Biochemist: The target is a DUF5615 domain-containing protein from the Bacteroidota/Chlorobiota group: MKILLDENLPKKLKADFGTEHEVKTVRDMGWLGKKNGEILGLIVFNGFDYFVTIDKNLRFQQNLDRIELKIFLLLAKNNRRETLQVLVEKIKERIQEGNLQKLNEIS

The starting nanobody, numbered sequentially along its chain, is: QVQLVESGGGLVQAGGSLRLSCAASGYTFNLYLRGWFRQAPGKEREGVAAMLIRTDEELYADSVKGRFTISRDKGKNTVYLQMDSLKPEDTATYYCAAALVDPSPYFFIHWGQGTQVTVSS

The two are predicted to dock like this:
């Protein structure tokens, strides 16, 4: 499975996904400075299965059902790796179970 | 709502060429990416070529670089895929796609109906 991490997430979080998944960041892809609509199109074009973000504004976007991508929204008090590592383990469990919606809130 | 209309698919011998067209009509605000995807039987849909509308940056799958060329006609709101040096492994249904946001900031991808490209050896 291919996973994209949003630019605000710590780079070291990639390692917390282990070796079962191909994990890239917005920075790894050279997509810094792209508009959000461009990033979503690029995600789909490049065959990413999941997008992981802490941007809570995605909750308020209507019509997420039209997005070809599944999104993990991390509900955390900060973006430090120590805080987010626990949530990454929950993401890995959810992917293994296969019980996913378009937008998946992880807390 | 945007409508995407594809044309140009068909049967061609290996080494041949085809040109796909994708006309967009209807509501046309804030298109971010226009492009082409393909799906062969039993395989997942994959990106082939795309263009970022704001910058005209072109993107290609490694398997088609140097053989396929994406372009657009801004006046006709049409995107083209020139496919040269076609190989049997290029056989697939080709889908035109547009990534966009409407005036309420929703992000979604519209797909065309698909056009069959068959490359015989």

Structural biologist: All the structures and outcomes we discuss are computed predictions, not measurements.

Biochemist: The first step mutates the binder with Y32→S + L52→Y + E57→A. What happens?

Structural biologist: It ranks far worse. Originally, Y32 lies against target K35, G37 and E38, L52 meets target K34 and L42, and E57 forms a salt bridge with that lysine. The variant cannot be placed reliably, so its contacts are unknown.

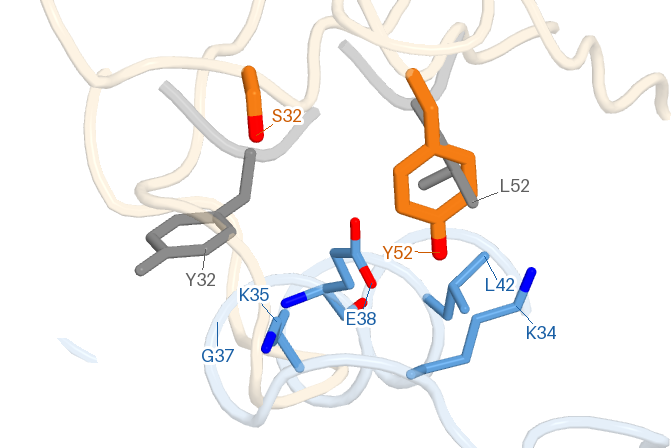
L52→Y and Y32→S overlaid on the earlier pose, with old side chains gray, new ones orange, and target K34, K35, G37, E38 and L42 blue. In every panel, a dashed line is a polar contact in that particular model; the text goes by what most predictions agree on, which may be fewer bonds.

Biochemist: And L52→F alone?

Structural biologist: A predicted loss. The ring keeps target K34 and L42 and adds E38, but binder L59 loses L42, suggesting that the extra bulk displaces a neighbor.

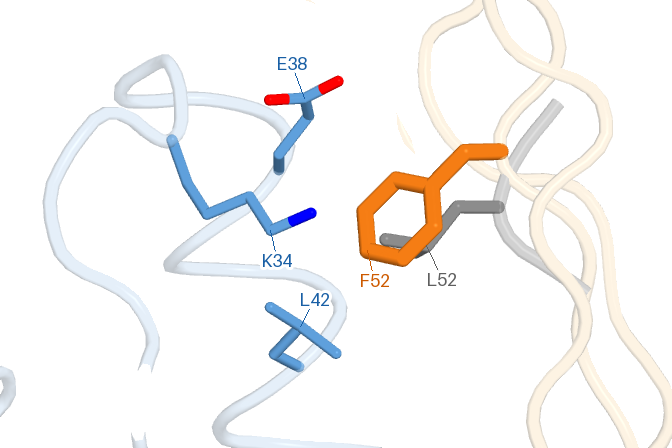
L52→F beside target K34, E38 and L42.

Biochemist: What about Y32→L + L33→T + P105→V?

Structural biologist: That is predicted to be strongly deleterious. L32 retains only target G37, T33 gives up leucine's packing against target G41 and L42, and V105 merely grazes target R59. Thinner CDR1 packing may be responsible.

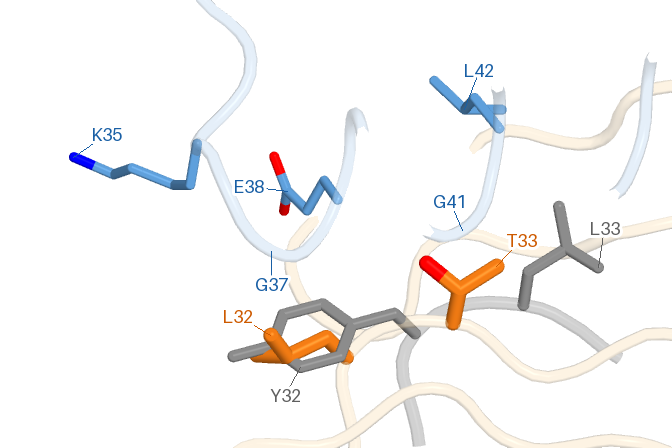
Y32→L and L33→T near target G37, G41 and L42.

Biochemist: How does Y32→D + Y106→K fare?

Structural biologist: It is predicted to be neutral, so the baseline stays. D32 loses target K35 but keeps G37 and E38, and K106 still meets target Q61. New contacts from binder I109 and W111 may compensate.

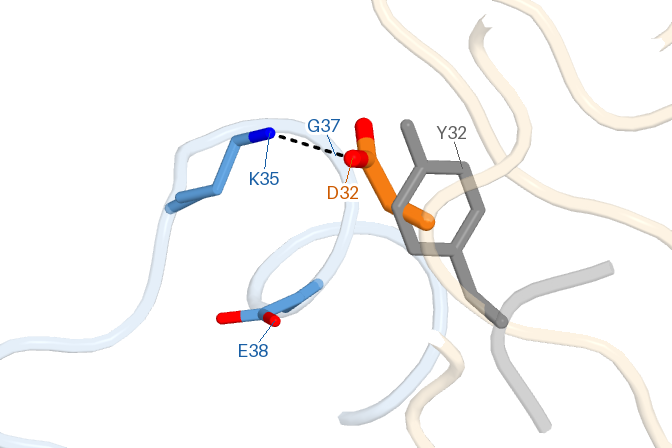
Y32→D with target K35, G37 and E38.

Biochemist: And Y32→L + F107→I + F108→L?

Structural biologist: It ranks worse. L32 again loses target K35 and E38. I107 keeps target G37 and L40 and adds Q61, while binder position 108 stays peripheral. Their effects cannot be separated.

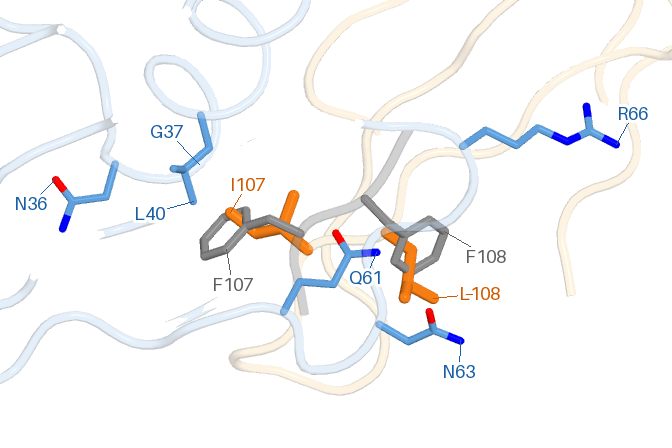
F107→I and F108→L near target G37, L40, Q61 and N63.

Biochemist: What does L33→F + F107→P do?

Structural biologist: It is predicted to improve binding and becomes the baseline. F33 stays over target G41 and trades L42 for F45; glycine's lack of a side chain plausibly leaves room for a ring. P107 keeps target L40 and exchanges G37 for N36. Either mutation could carry the gain.

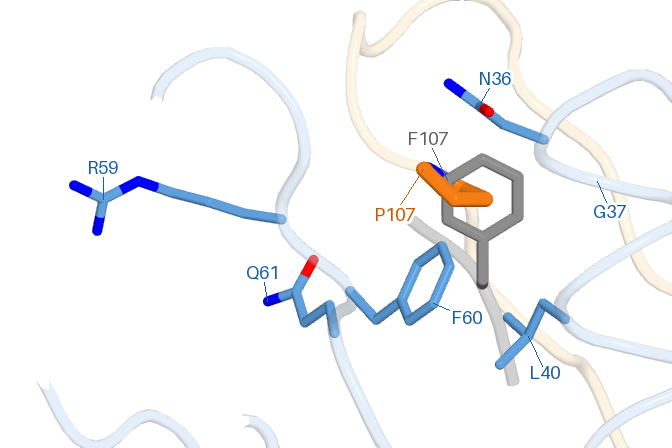
F107→P among target N36, G37 and L40.

Biochemist: Next, F33→L + R54→K + Y106→T?

Structural biologist: That is expected to hurt. L33 returns from target F45 to L42. K54, though still positive, loses arginine's salt bridge to target E38 and packing on K35, perhaps through shorter reach. Binder position 106 remains marginal.

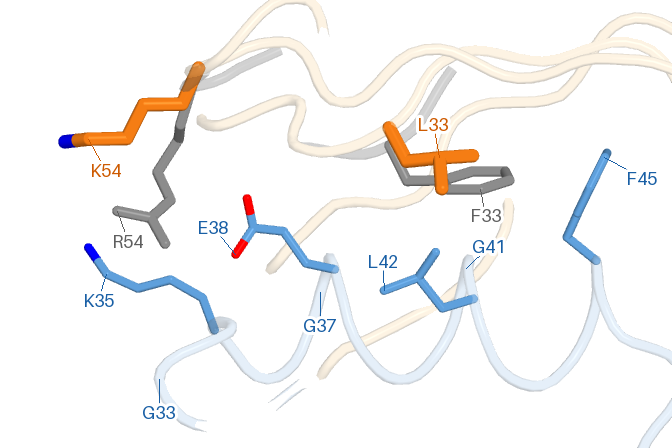
F33→L and R54→K with target K35, E38, L42 and F45.

Biochemist: And R54→H + I109→P?

Structural biologist: A large predicted loss. H54 also forfeits the bridge to target E38. P109 keeps target L40 but swaps V44 for I67, and proline may additionally distort the loop.

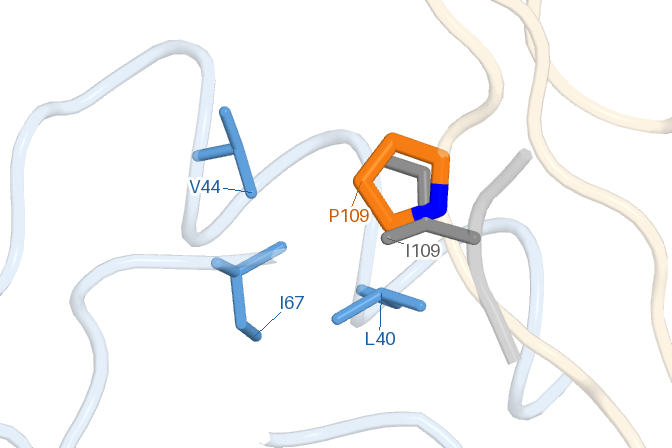
I109→P beside target L40, V44 and I67.

Biochemist: What about L52→F + F108→L?

Structural biologist: The pair ranks worse. L108 gains target Q61, but F52 loses target K34, and binder L59 again comes off target L42, consistent with crowding.

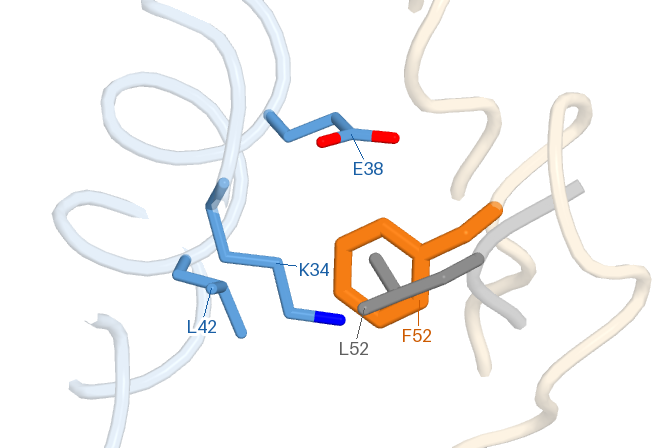
L52→F near target K34, E38 and L42.

Biochemist: And F29→G by itself?

Structural biologist: It is predicted to be neutral and is not kept. Neither residue contacts the target consistently, although binder S104 gains a hydrogen bond to target Q61.

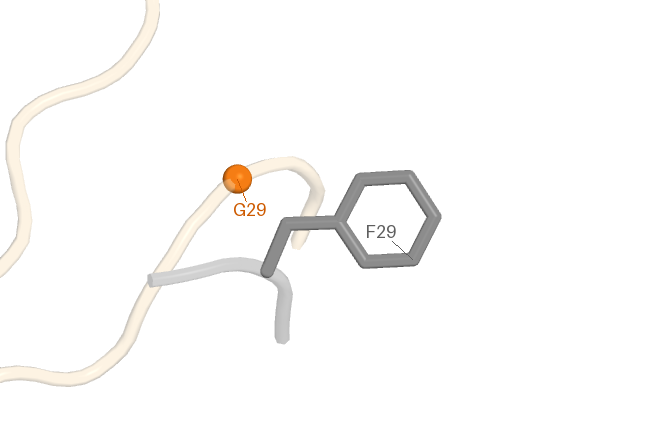
F29→G, with the old binder overlaid on the new pose and no target residue nearby.

Biochemist: How about Y32→N + L52→K?

Structural biologist: That is predicted to impair binding severely. In the baseline, Y32 meets target E38, and L52 meets target K34, E38 and L42. No dependable pose emerges for the variant, so repulsion between K52 and target K34 is only a guess.

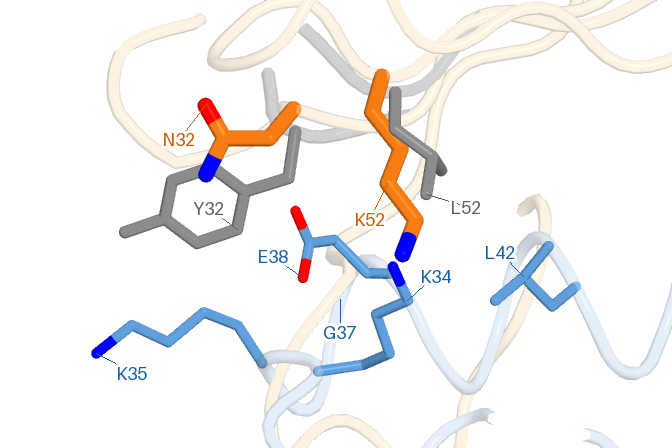
L52→K and Y32→N overlaid on the earlier pose, near target K34, E38 and L42.

Biochemist: And F29→G + A99→V?

Structural biologist: A predicted gain, and both are carried forward. Alanine touches only target G37, whereas valine also reaches the hydrophobic L40. Since F29→G alone is neutral, that added packing probably accounts for it.

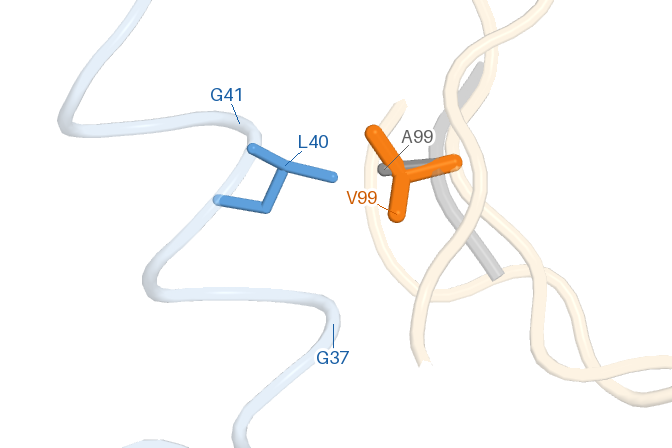
A99→V with target G37, L40 and G41.

Biochemist: What comes of Y32→N + F33→Y?

Structural biologist: It ranks worse. N32 only brushes target K35 and E38, where tyrosine packed. Y33 hydrogen-bonds to the backbone of target G41 but loses F45. The new bond apparently cannot repay the lost packing.

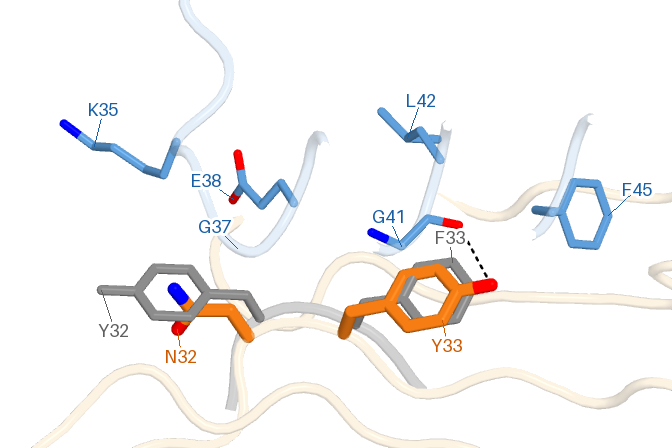
F33→Y and Y32→N near target K35, E38, G41 and F45.

Biochemist: And F33→Q + P107→S?

Structural biologist: This is expected to hurt badly. Q33 loses target F45, and S107 exchanges proline's packing on target N36, G37 and L40 for hydrogen bonds to the G37 and Q61 backbones. Again, polar bonds seem a poor substitute for nonpolar contact here.

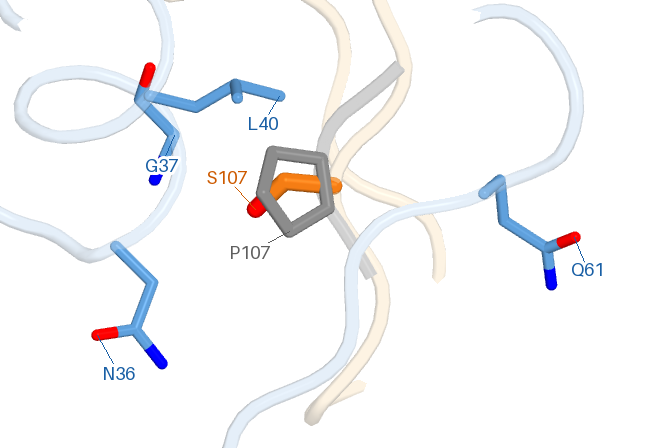
P107→S among target N36, G37, L40 and Q61.

Biochemist: What about L100→E?

Structural biologist: It is predicted to be beneficial and joins the baseline. Neither residue has a persistent target contact, so direct interactions don't explain it. CDR3 may settle differently: binder P107 and I109 gain target N63, and binder F108 gains target R66, while binder W111 loses packing on R66 and I67.

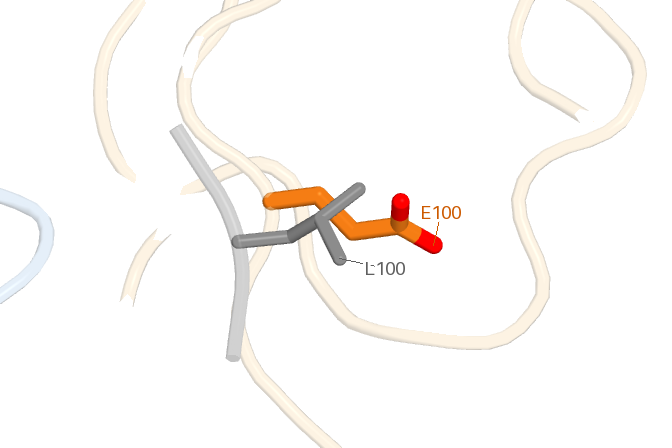
L100→E, with no target residue close enough to show.

Biochemist: Then Y32→E + D102→N + Y106→G?

Structural biologist: It ranks better, and all three are kept. E32 retains target K35, adds G37, and hydrogen-bonds to the G37 and E38 backbones. These lie near a helix's start, where free amide groups often suit a carboxylate. N102 makes no lasting contact, and G106 gives up a hydrogen bond to target N57 and packing on R59. No mutation's share is isolated.

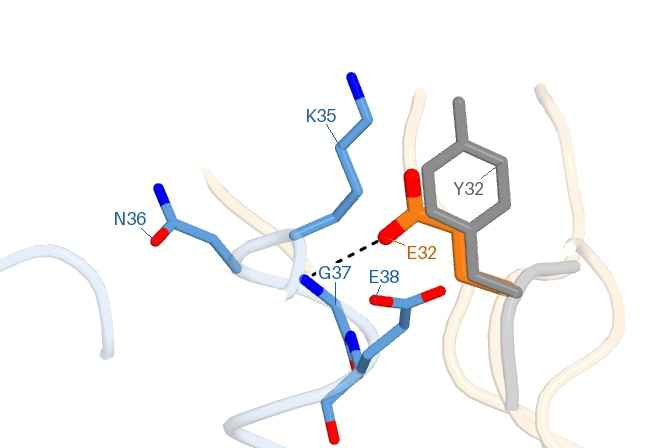
Y32→E beside target K35, N36, G37 and E38.

Biochemist: And R54→E + P107→Y + I109→Y?

Structural biologist: A predicted loss. E54 pairs with target K35 but sits near the like-charged E38. Y107 makes new hydrogen bonds yet loses target F60, and Y109 lacks isoleucine's backbone bonds to target N63 and R66.

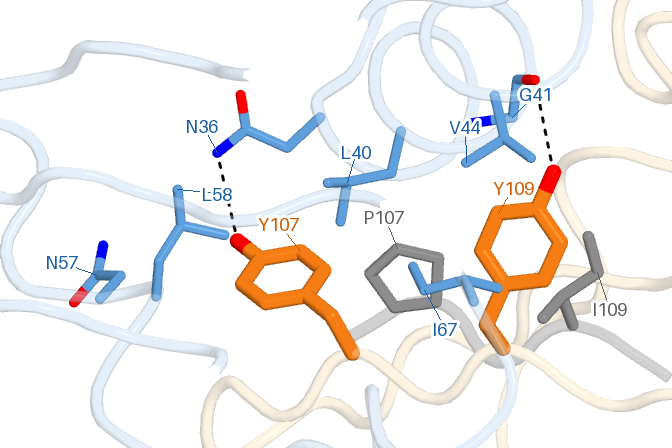
P107→Y and I109→Y near target N36, L40, G41 and V44.

Biochemist: What does I109→K do?

Structural biologist: It ranks far worse. Lysine keeps target V44 and I67 but loses N63 and R66, and binder P107 and F108 shed contacts too. A charge on this hydrophobic patch probably unsettles the loop.

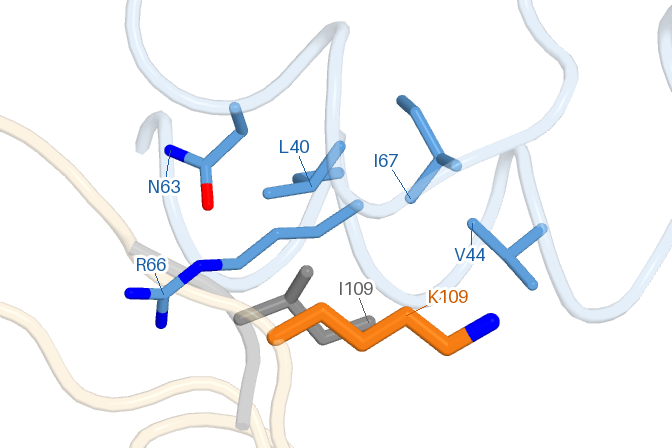
I109→K with target V44, N63, R66 and I67.

Biochemist: And L52→F + R54→W + V101→T?

Structural biologist: That is predicted to be deleterious. F52 loses target K34, W54 makes no stable contact in place of the salt bridge, and T101, like valine, only skims target G37. Binder L59 once more loses target L42.

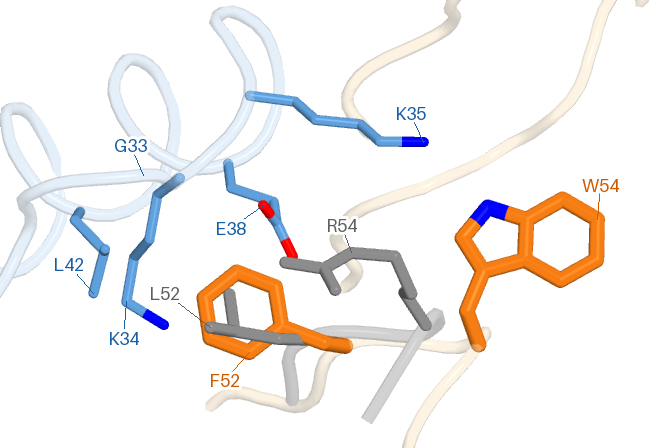
L52→F and R54→W near target K34, K35, E38 and L42.

Biochemist: Which design is best overall?

Structural biologist: The one carrying F29→G + Y32→E + L33→F + A99→V + L100→E + D102→N + Y106→G + F107→P. It ranks far better than the start, with a confidently predicted interface.

Its sequence is: QVQLVESGGGLVQAGGSLRLSCAASGYTGNLEFRGWFRQAPGKEREGVAAMLIRTDEELYADSVKGRFTISRDKGKNTVYLQMDSLKPEDTATYYCAAVEVNPSPGPFIHWGQGTQVTVSS

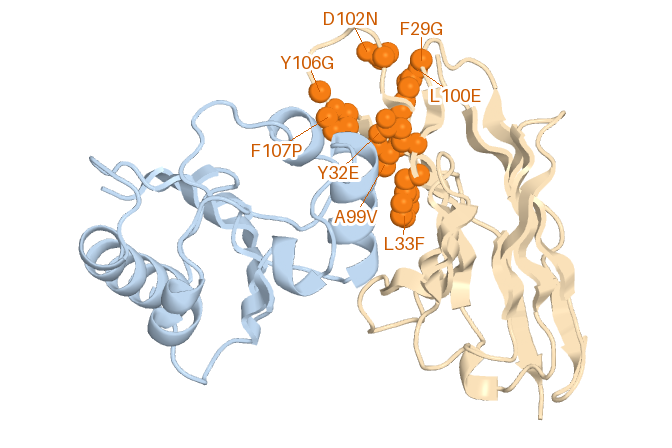
The final complex, with the target pale blue, the binder pale orange and the changed side chains as orange spheres.

Biochemist: So what does this target want?

Structural biologist: The predictions favor nonpolar cover for the target helix bearing G37, L40, G41, L42, V44 and F45. The binder supplies aromatic F33 and F37, small A50, aliphatic L52, L59, V99 and I109, and compact P107. Around these, they favor binder R54 and E57 pairing with target E38 and K34 respectively, binder E32 accepting backbone hydrogen bonds, and the CDR3 backbone engaging target N63 and R66.

They most clearly disfavor phenylalanine at binder position 52 and lysine at 109. Replacing R54 or making position 33 polar also looks unfavorable, though that evidence comes only from combined mutations.